User: The target is Translation elongation factor EFTu-like domain-containing protein.

Target sequence: MKEVEIGVVQDYFSRIGVAAIEITSGTLRVGDKVHFLGHTTDFTEEIKSMQIEHDEVDEAKAGDSVGIKVSDRVRANDKVFKVIEE

Starting minibinder sequence: SEELRAVLEGEEEVDQEAFDLYMEHSKKKEPISEELQEFQAALNAVEASLDDPEALARAYRRLMRARRKLGKRYRRLKRKTKRLLRRIRRYM

A model of the two together, with the target as the first chain:
Amino acid sequence: MKEVEIGVVQDYFSRIGVAAIEITSGTLRVGDKVHFLGHTTDFTEEIKSMQIEHDEVDEAKAGDSVGIKVSDRVRANDKVFKVIEE
Amino acid sequence: SEELRAVLEGEEEVDQEAFDLYMEHSKKKEPISEELQEFQAALNAVEASLDDPEALARAYRRLMRARRKLGKRYRRLKRKTKRLLRRIRRYM
Repeated sequence: MKEVEIGVVQDYFSRIGVAAIEITSGTLRVGDKVHFLGHTTDFTEEIKSMQIEHDEVDEAKAGDSVGIKVSDRVRANDKVFKVIEE
Repeated sequence: SEELRAVLEGEEEVDQEAFDLYMEHSKKKEPISEELQEFQAALNAVEASLDDPEALARAYRRLMRARRKLGKRYRRLKRKTKRLLRRIRRYM
């Protein structure tokens, strides 16, 4: 199993189930799997959709911030890894 | 309580407004302001405290303080949060 760090959680918006993620390196696409990891956080999520503001996007690159629907709580500063399957 | 949980779920507008502000800061290449970060932390604390009356009371007061500290650029968020605070108070 391989993972590459691609971002960091900016915050979590619990009533809409969205994590705000800053992409710090690489590229993230709908369909990718991401691993959220922090002191209280350790789970993997398949990206079903991403939003920049009110627009759905298929791809996010370093420098972008995106909203991603998540199934569990994340916390600010949790790391985000893109899962590379082999 | 189920009533209080329903109040918070029905106030998705607060979360949507806060999320939009986070994205606006990012688009302008600005750091998220300290008052906006504290506001969101306080709101998350309320959500996490629904089953513990003492923790809820502390989180509620934290959210009130955080709302007061929001600057005028966050006027819409302040307004939506005032309504939410009134509704939460009814069940405390």

Expert: All structures and binding outcomes here are computed predictions, not measurements.

User: What happens with Phe19→His, Glu24→Lys and Glu47→Gln in the binder?

Expert: Computed binding goes down, so the starting design remains the incumbent. Phe19, on the binder's first helix, rests against target strand residues Phe13, Val18, Ala20 and Gly67, while Glu24 only grazes target Glu53. On the second helix, Glu47 forms a salt bridge with target Arg15. The variant cannot be placed reliably. A polar histidine on a hydrophobic patch and the loss of a charge pair are both plausible causes.

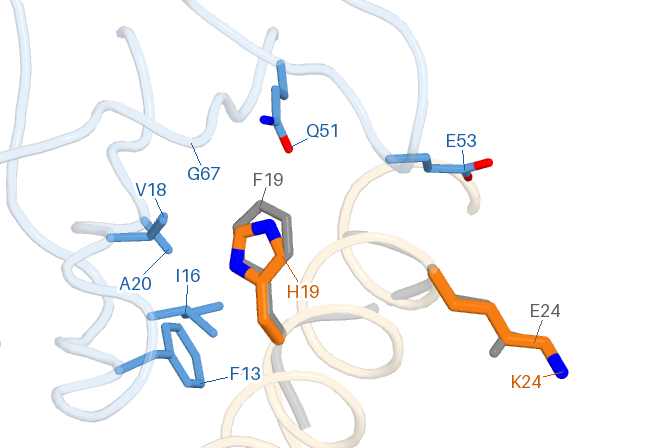
Phe19→His and Glu24→Lys overlaid on the earlier pose, with old side chains gray, new ones orange and target residues, including Phe13, Val18 and Glu53, blue. Each close-up shows one of several predicted models, with close polar atoms joined by dashes; some don't hold up in repeat predictions, and the text doesn't count them.

User: What about Glu12→Gln, Ala18→Asp and Met23→Phe?

Expert: This step is predicted to be very harmful. In the incumbent's first helix, Glu12 lies against target Arg15 and Ile16, Ala18 against target Phe13, and Met23 against target Glu53, Ser65 and Val66. The new contacts are uncertain. A charge beside an aromatic ring may be costly, as may a rigid ring replacing flexible methionine.

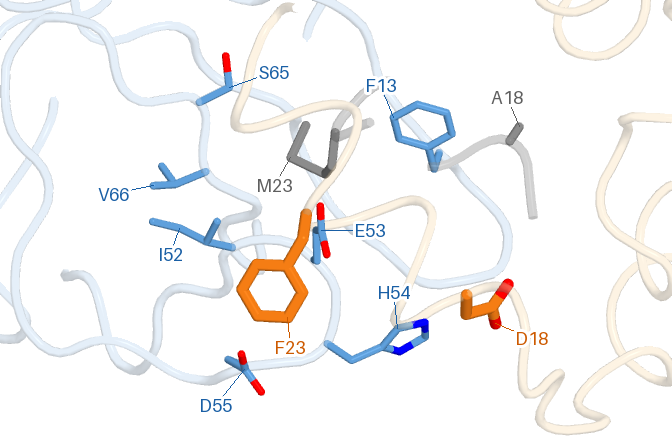
Met23→Phe and Ala18→Asp overlaid on the earlier pose, with target Phe13, Glu53, Ser65 and Val66.

User: How does Leu8→Met fare?

Expert: It is predicted to be neutral and is not kept. Leu8, early in the first helix, hardly reaches target Arg15. Methionine packs against that arginine, as binder Glu47 now does. However, binder Glu12 loses its packing with target Arg15 and Ile16, and binder Gln40 with target Asp11, so gains and losses may cancel.

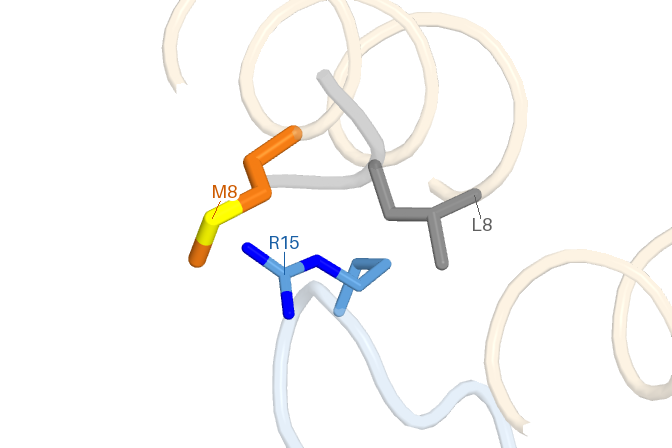
Leu8→Met beside target Arg15.

User: And Asp20→Ser?

Expert: Computed binding is about unchanged, and the incumbent stays. Asp20, on the first helix, packs against and hydrogen-bonds to His54 in a target loop, whereas serine only brushes it. That hydrogen bond seems to contribute little, perhaps because water can replace it.

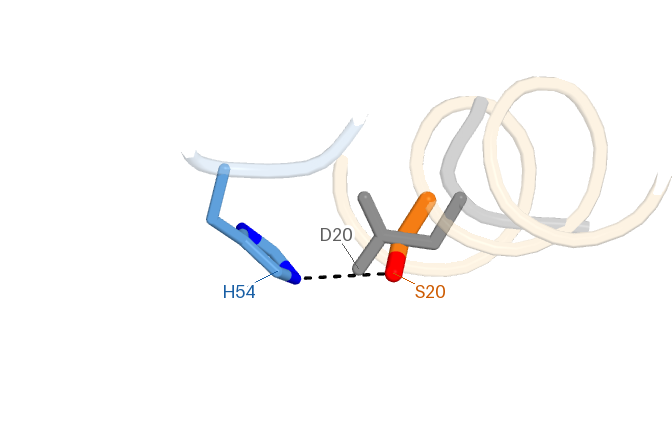
Asp20→Ser beside target His54.

User: What do Ala18→Tyr, Asp20→Val and Met23→Tyr do together?

Expert: They are predicted to be deleterious. No dependable pose emerges, but large rings may crowd the places where binder Ala18 meets target Phe13 and binder Met23 meets target Ser65 and Val66. Valine cannot keep the hydrogen bond to target His54, although the previous step suggests that this loss alone matters little.

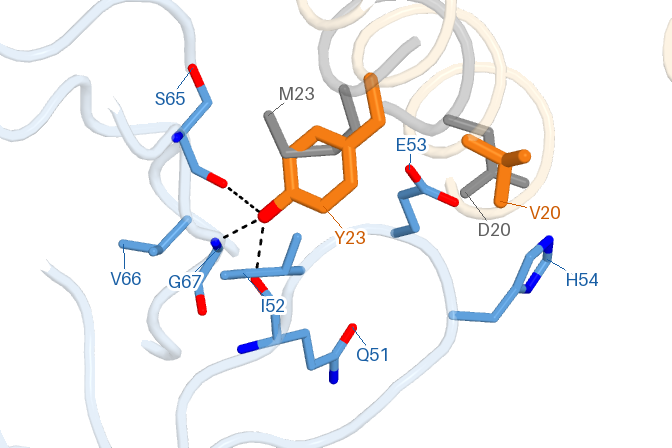
Met23→Tyr and Asp20→Val with target Glu53, His54, Ser65 and Val66.

User: What about Asp20→Asn alone?

Expert: The substitution is predicted to be harmless, but brings no gain and is dropped. Asparagine only skims target Glu53 and His54, and binder Gln40 loses its packing with target Asp11 and its hydrogen bond to the backbone of target Tyr12. Again, the bond to target His54 appears dispensable.

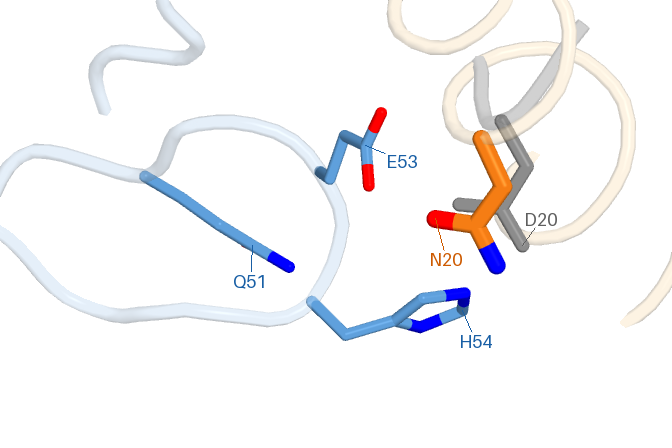
Asp20→Asn with target Gln51, Glu53 and His54.

User: What does Glu11→Thr do?

Expert: It lowers computed binding. Glu11, on the first helix, makes only marginal contact with target Arg15, and the variant's placement is uncertain, so the contacts do not explain the result. One possibility is that removing the negative charge weakens a longer-range attraction to the arginine.

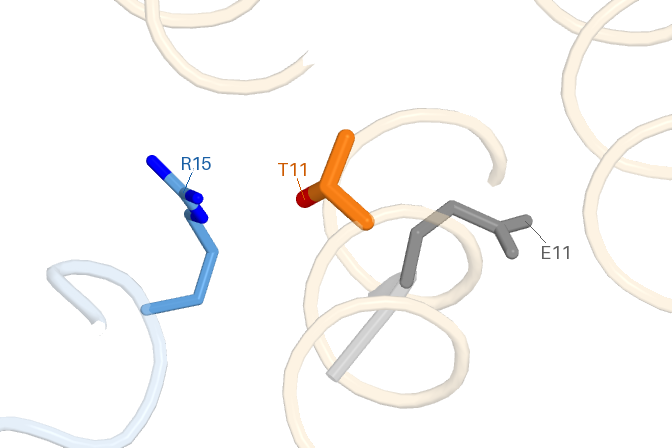
Glu11→Thr beside target Arg15.

User: How about Tyr22→Arg with Glu24→Arg?

Expert: The pair is predicted to be harmful. Tyr22, on the first helix, covers target strand residues Gln10, Asp11 and Phe13 and hydrogen-bonds to that aspartate, while binder Glu24 scarcely meets target Glu53. Losing the ring's broad packing surface is the likelier cause, but neither substitution is isolated and the arginines cannot be placed with confidence.

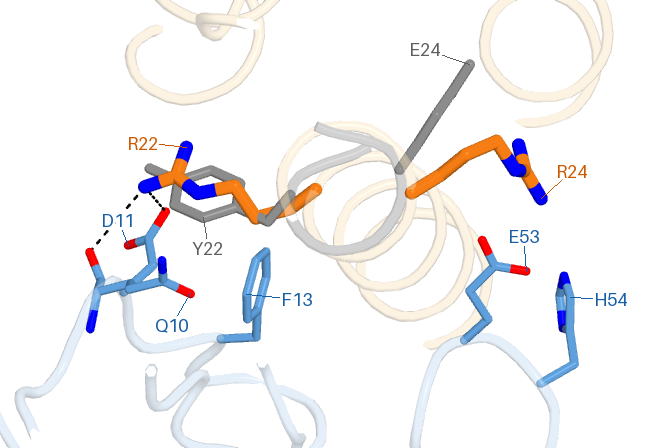
Tyr22→Arg and Glu24→Arg with target Gln10, Asp11, Phe13 and Glu53.

User: What happens with Glu12→Ala, Ser26→Lys and Glu47→Phe?

Expert: Computed binding goes up, and this variant becomes the incumbent. Binder Phe47 trades the salt bridge with target Arg15 for packing and a hydrogen bond from its own backbone; aromatic rings often suit arginine's flat, charged end. On the first helix, Lys26 packs against target Ser65 where serine made a hydrogen bond, and Ala12 largely withdraws from target Arg15 and Ile16.

Nearby, binder Glu11 gains a salt bridge with target Arg15, binder Asp15 gains a hydrogen bond to the backbone of target Ile16, and binder Gln16 packs against that isoleucine. The binder loses Ala18's packing with target Phe13, Tyr22's hydrogen bond to target Asp11 and Met23's packing with target Glu53. A better fit around the target's Arg15 loop may outweigh these losses, though no single substitution can take the credit.

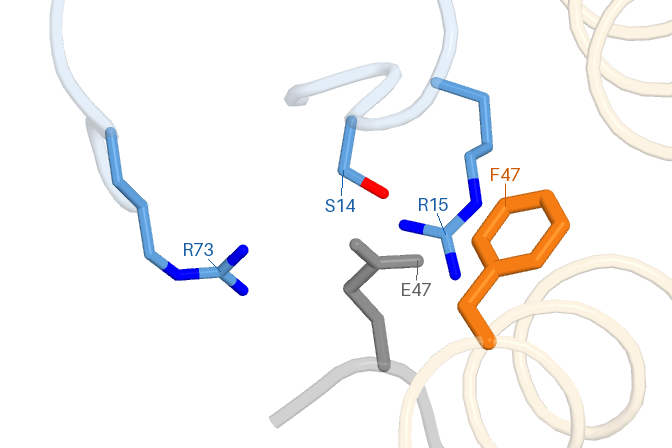
Glu47→Phe with target Ser14, Arg15 and Arg73.

User: And Tyr22→Thr with Lys27→Val?

Expert: Computed binding falls sharply. In the incumbent's first helix, Tyr22 rests on target Asp11, Phe13 and Ala20, and Lys27 packs and forms a salt bridge with target Glu53. The new pose is unresolved, but these short, branched residues probably cannot reach the same partners, and both are less favorable in a helix.

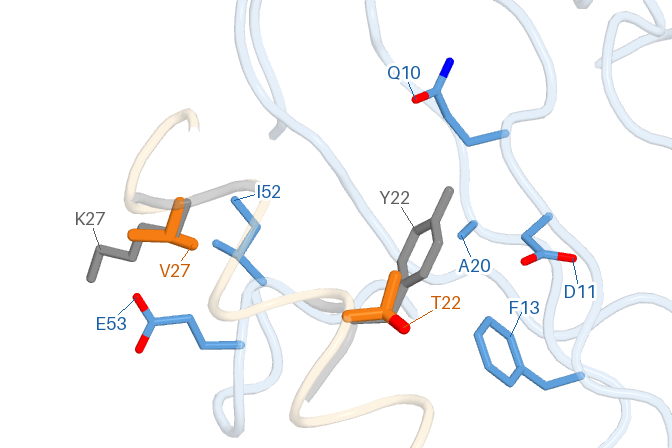
Tyr22→Thr and Lys27→Val overlaid on the earlier pose, with target Asp11, Phe13, Ala20 and Glu53.

User: What about Asp15→Asn and Met23→Phe?

Expert: This step is predicted to be strongly deleterious. Asp15, on the first helix, nestles against target Phe13, Arg15 and Ile16 and hydrogen-bonds to the backbone of target Ser14, Arg15 and Ile16. A carboxylate suits a cluster of backbone NH groups, which neutral asparagine may satisfy less well. Binder Phe23 may also fit poorly against target Ser65 and Val66. There is no trustworthy pose to check either idea.

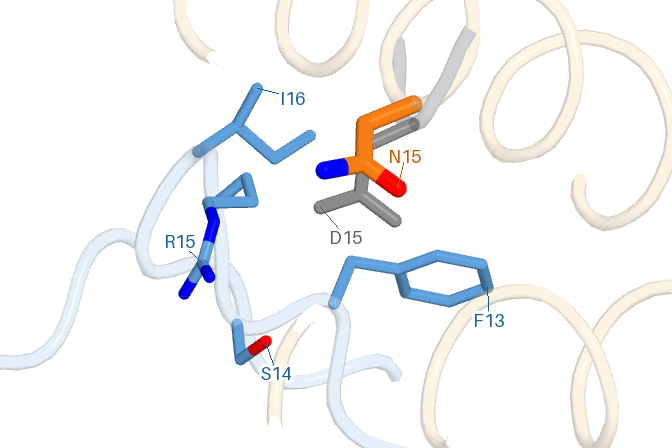
Asp15→Asn overlaid on the earlier pose, with target Phe13, Ser14, Arg15 and Ile16.

User: How do Glu11→Leu, Asp15→Glu and Met64→Arg fare?

Expert: Computed binding drops steeply. Leucine cannot keep binder Glu11's salt bridge to target Arg15, and binder Glu15, though still charged, may be too long for the target loop. Met64, on the third helix, has no consistent target contact to lose. These are inferences from the incumbent, since the variant's arrangement is unclear.

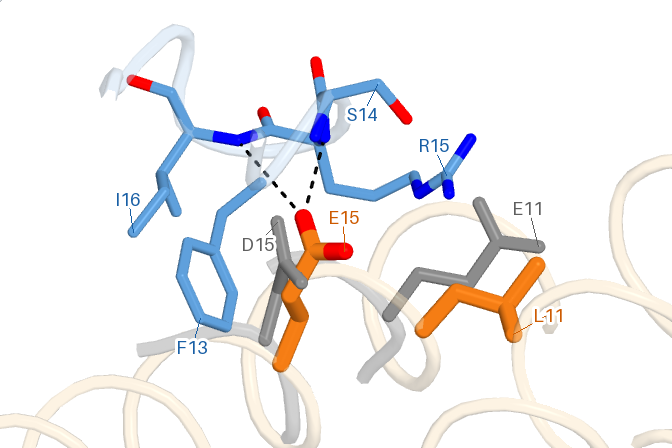
Asp15→Glu and Glu11→Leu with target Phe13, Ser14, Arg15 and Ile16.

User: What does Gln40→Met do?

Expert: It is predicted to be highly beneficial and is carried into the new incumbent. Gln40, on the second helix, only grazes target Asp11 and Phe13 at this stage. Methionine packs against that phenylalanine, and binder Lys26 gains contact with target Gln10. The gain belongs to this substitution alone, probably because a flexible, nonpolar side chain covers the ring better than a polar amide does.

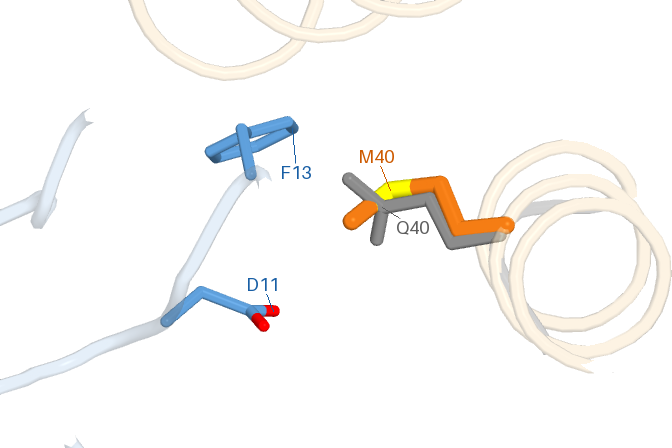
Gln40→Met with target Asp11 and Phe13.

User: What about Glu11→Asp, Tyr22→Trp and Lys26→Gln?

Expert: Together they are predicted to be very harmful. Without a reliable pose, each remains suspect. Aspartate may fall short of target Arg15, tryptophan may be too bulky for tyrosine's place against target Asp11, Phe13 and Ala20, and glutamine may lose lysine's packing with target Gln10 and Ser65.

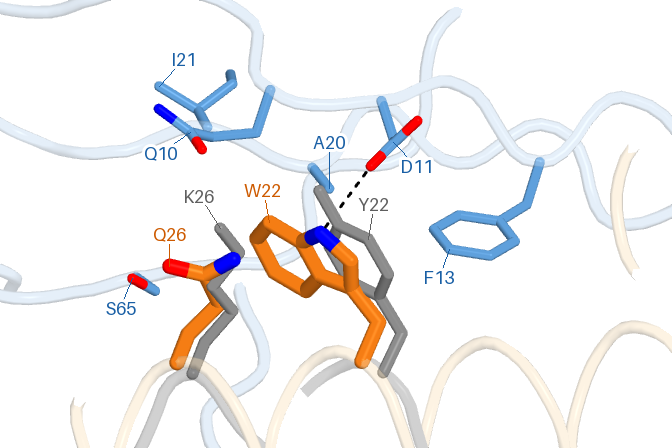
Tyr22→Trp and Lys26→Gln with target Gln10, Asp11, Phe13, Ala20 and Ser65.

User: And Asp15→Leu, Tyr22→Ala and Glu24→Arg?

Expert: Computed binding goes far down. Leucine's side chain cannot hydrogen-bond to the target loop, and alanine removes the ring beside target Phe13. Arginine could relieve repulsion between binder Glu24 and target Glu53, but any such benefit appears overwhelmed. The variant's own contacts are undetermined.

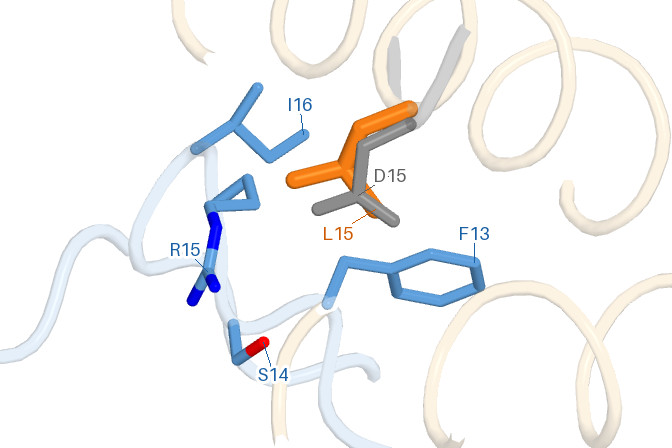
Asp15→Leu overlaid on the earlier pose, with target Phe13, Ser14, Arg15 and Ile16.

User: How does Met40→Asn compare with the incumbent?

Expert: It is predicted to be severely deleterious. The variant has no dependable placement, but shorter, polar asparagine presumably gives up methionine's packing against target Phe13. With glutamine also faring far worse than methionine, this position seems to reward nonpolar contact with sufficient reach.

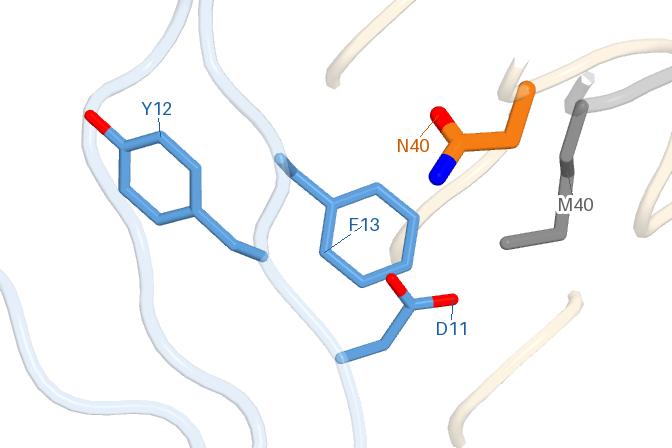
Met40→Asn with target Asp11, Tyr12 and Phe13.

User: What happens with Asp15→Ser and Lys26→Gln?

Expert: There is a large fall in computed binding. Serine lacks the charge and reach that binder Asp15 brings to the target loop, and glutamine may disturb packing against target Gln10 and Ser65, though the pose is uncertain. Asparagine, glutamate, leucine and serine at binder position 15 all accompany large losses, which points to aspartate's importance without isolating it.

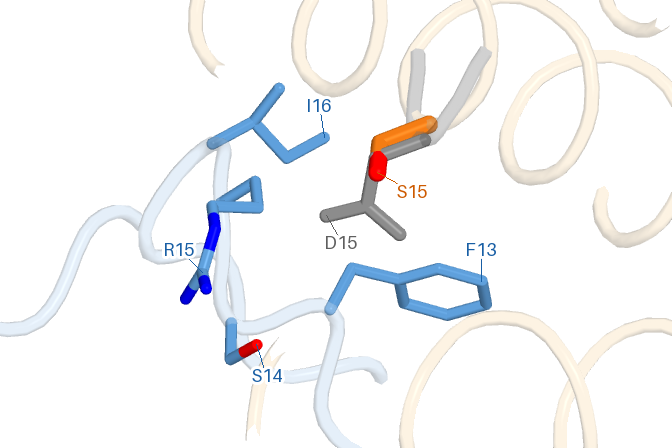
Asp15→Ser overlaid on the earlier pose, with target Phe13, Ser14, Arg15 and Ile16.

User: What about Glu24→Asp?

Expert: This step is predicted to be neutral, so the incumbent keeps Glu24. Aspartate adds packing against target Glu53 but still holds a negative charge close to it, which may be why little changes.

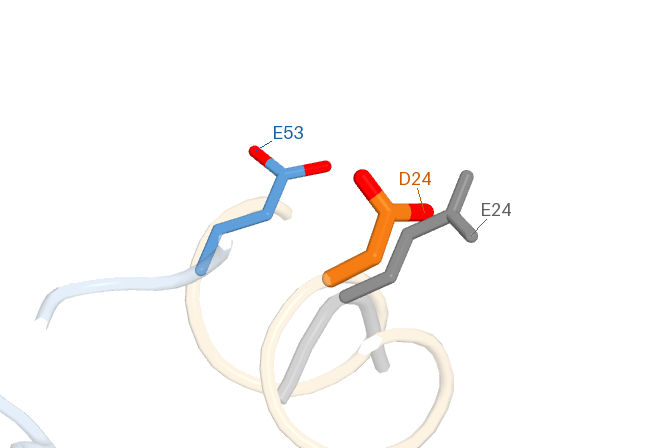
Glu24→Asp beside target Glu53.

User: And Ala12→Ile with Gln16→Glu?

Expert: The pair is predicted to be helpful, and both substitutions are kept. On the first helix, Ile12 only brushes target Arg15 and Ile16, as alanine does, while Glu16 has less contact with target Ile16 than glutamine has. These contacts do not account for the gain. Extra negative charge near the target's Arg15 loop might help, but that is conjecture.

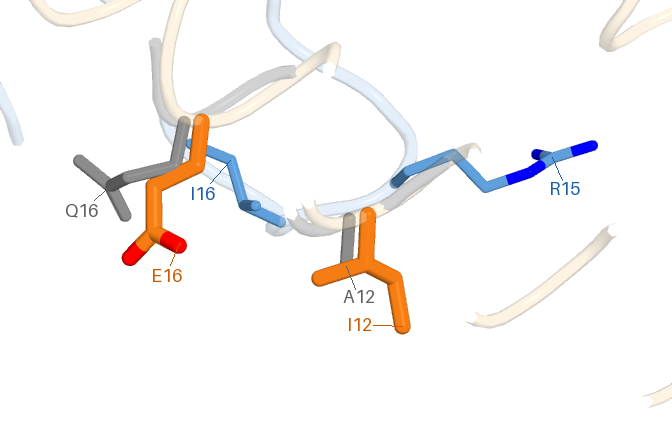
Ala12→Ile and Gln16→Glu with target Arg15 and Ile16.

User: Which design ranks best overall?

Expert: This incumbent does, with computed binding far above the start and a confidently predicted interface. Relative to the start, it carries Glu12→Ile, Gln16→Glu, Ser26→Lys, Gln40→Met and Glu47→Phe.

Final sequence: SEELRAVLEGEIEVDEEAFDLYMEHKKKKEPISEELQEFMAALNAVFASLDDPEALARAYRRLMRARRKLGKRYRRLKRKTKRLLRRIRRYM

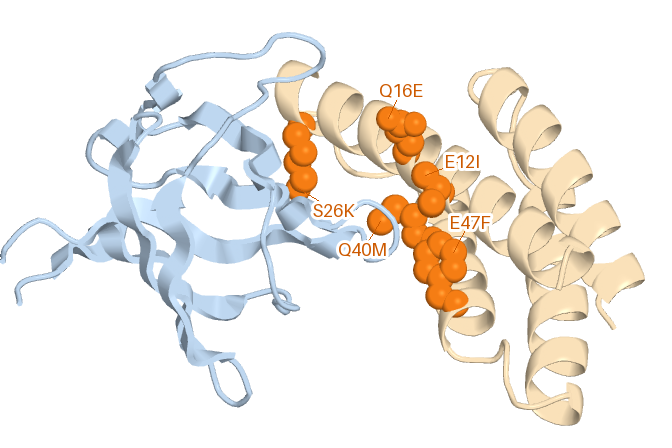
The whole final complex, with the target pale blue, the binder pale orange and side chains that differ from the start as orange spheres.

User: What does this target want from a binder?

Expert: The predictions favor nonpolar cover around target Phe13, supplied by binder Phe19, Tyr22 and Met40. The evidence is clearest for Met40, since the aromatic residues change only alongside other substitutions. At the target loop from Ser14 to Ile16, they favor binder Asp15 to accept backbone hydrogen bonds, with binder Glu11 pairing with target Arg15 and binder Phe47 packing against it. Along the target strands, the favored design lays long, flexible side chains: binder Met23 against target Ser65 and Val66, and binder Lys26 against target Gln10 and Ser65. Nearby, binder Lys27 meets target Glu53.

Binder position 20 tolerates serine or asparagine, position 8 methionine and position 24 aspartate. The predictions argue against polar amides at binder position 40 and threonine at 11. Less directly, from combined substitutions, they disfavor replacing binder Asp15, Phe19 or Tyr22, putting aromatic rings at 23, or placing an acidic or bulky residue at 18.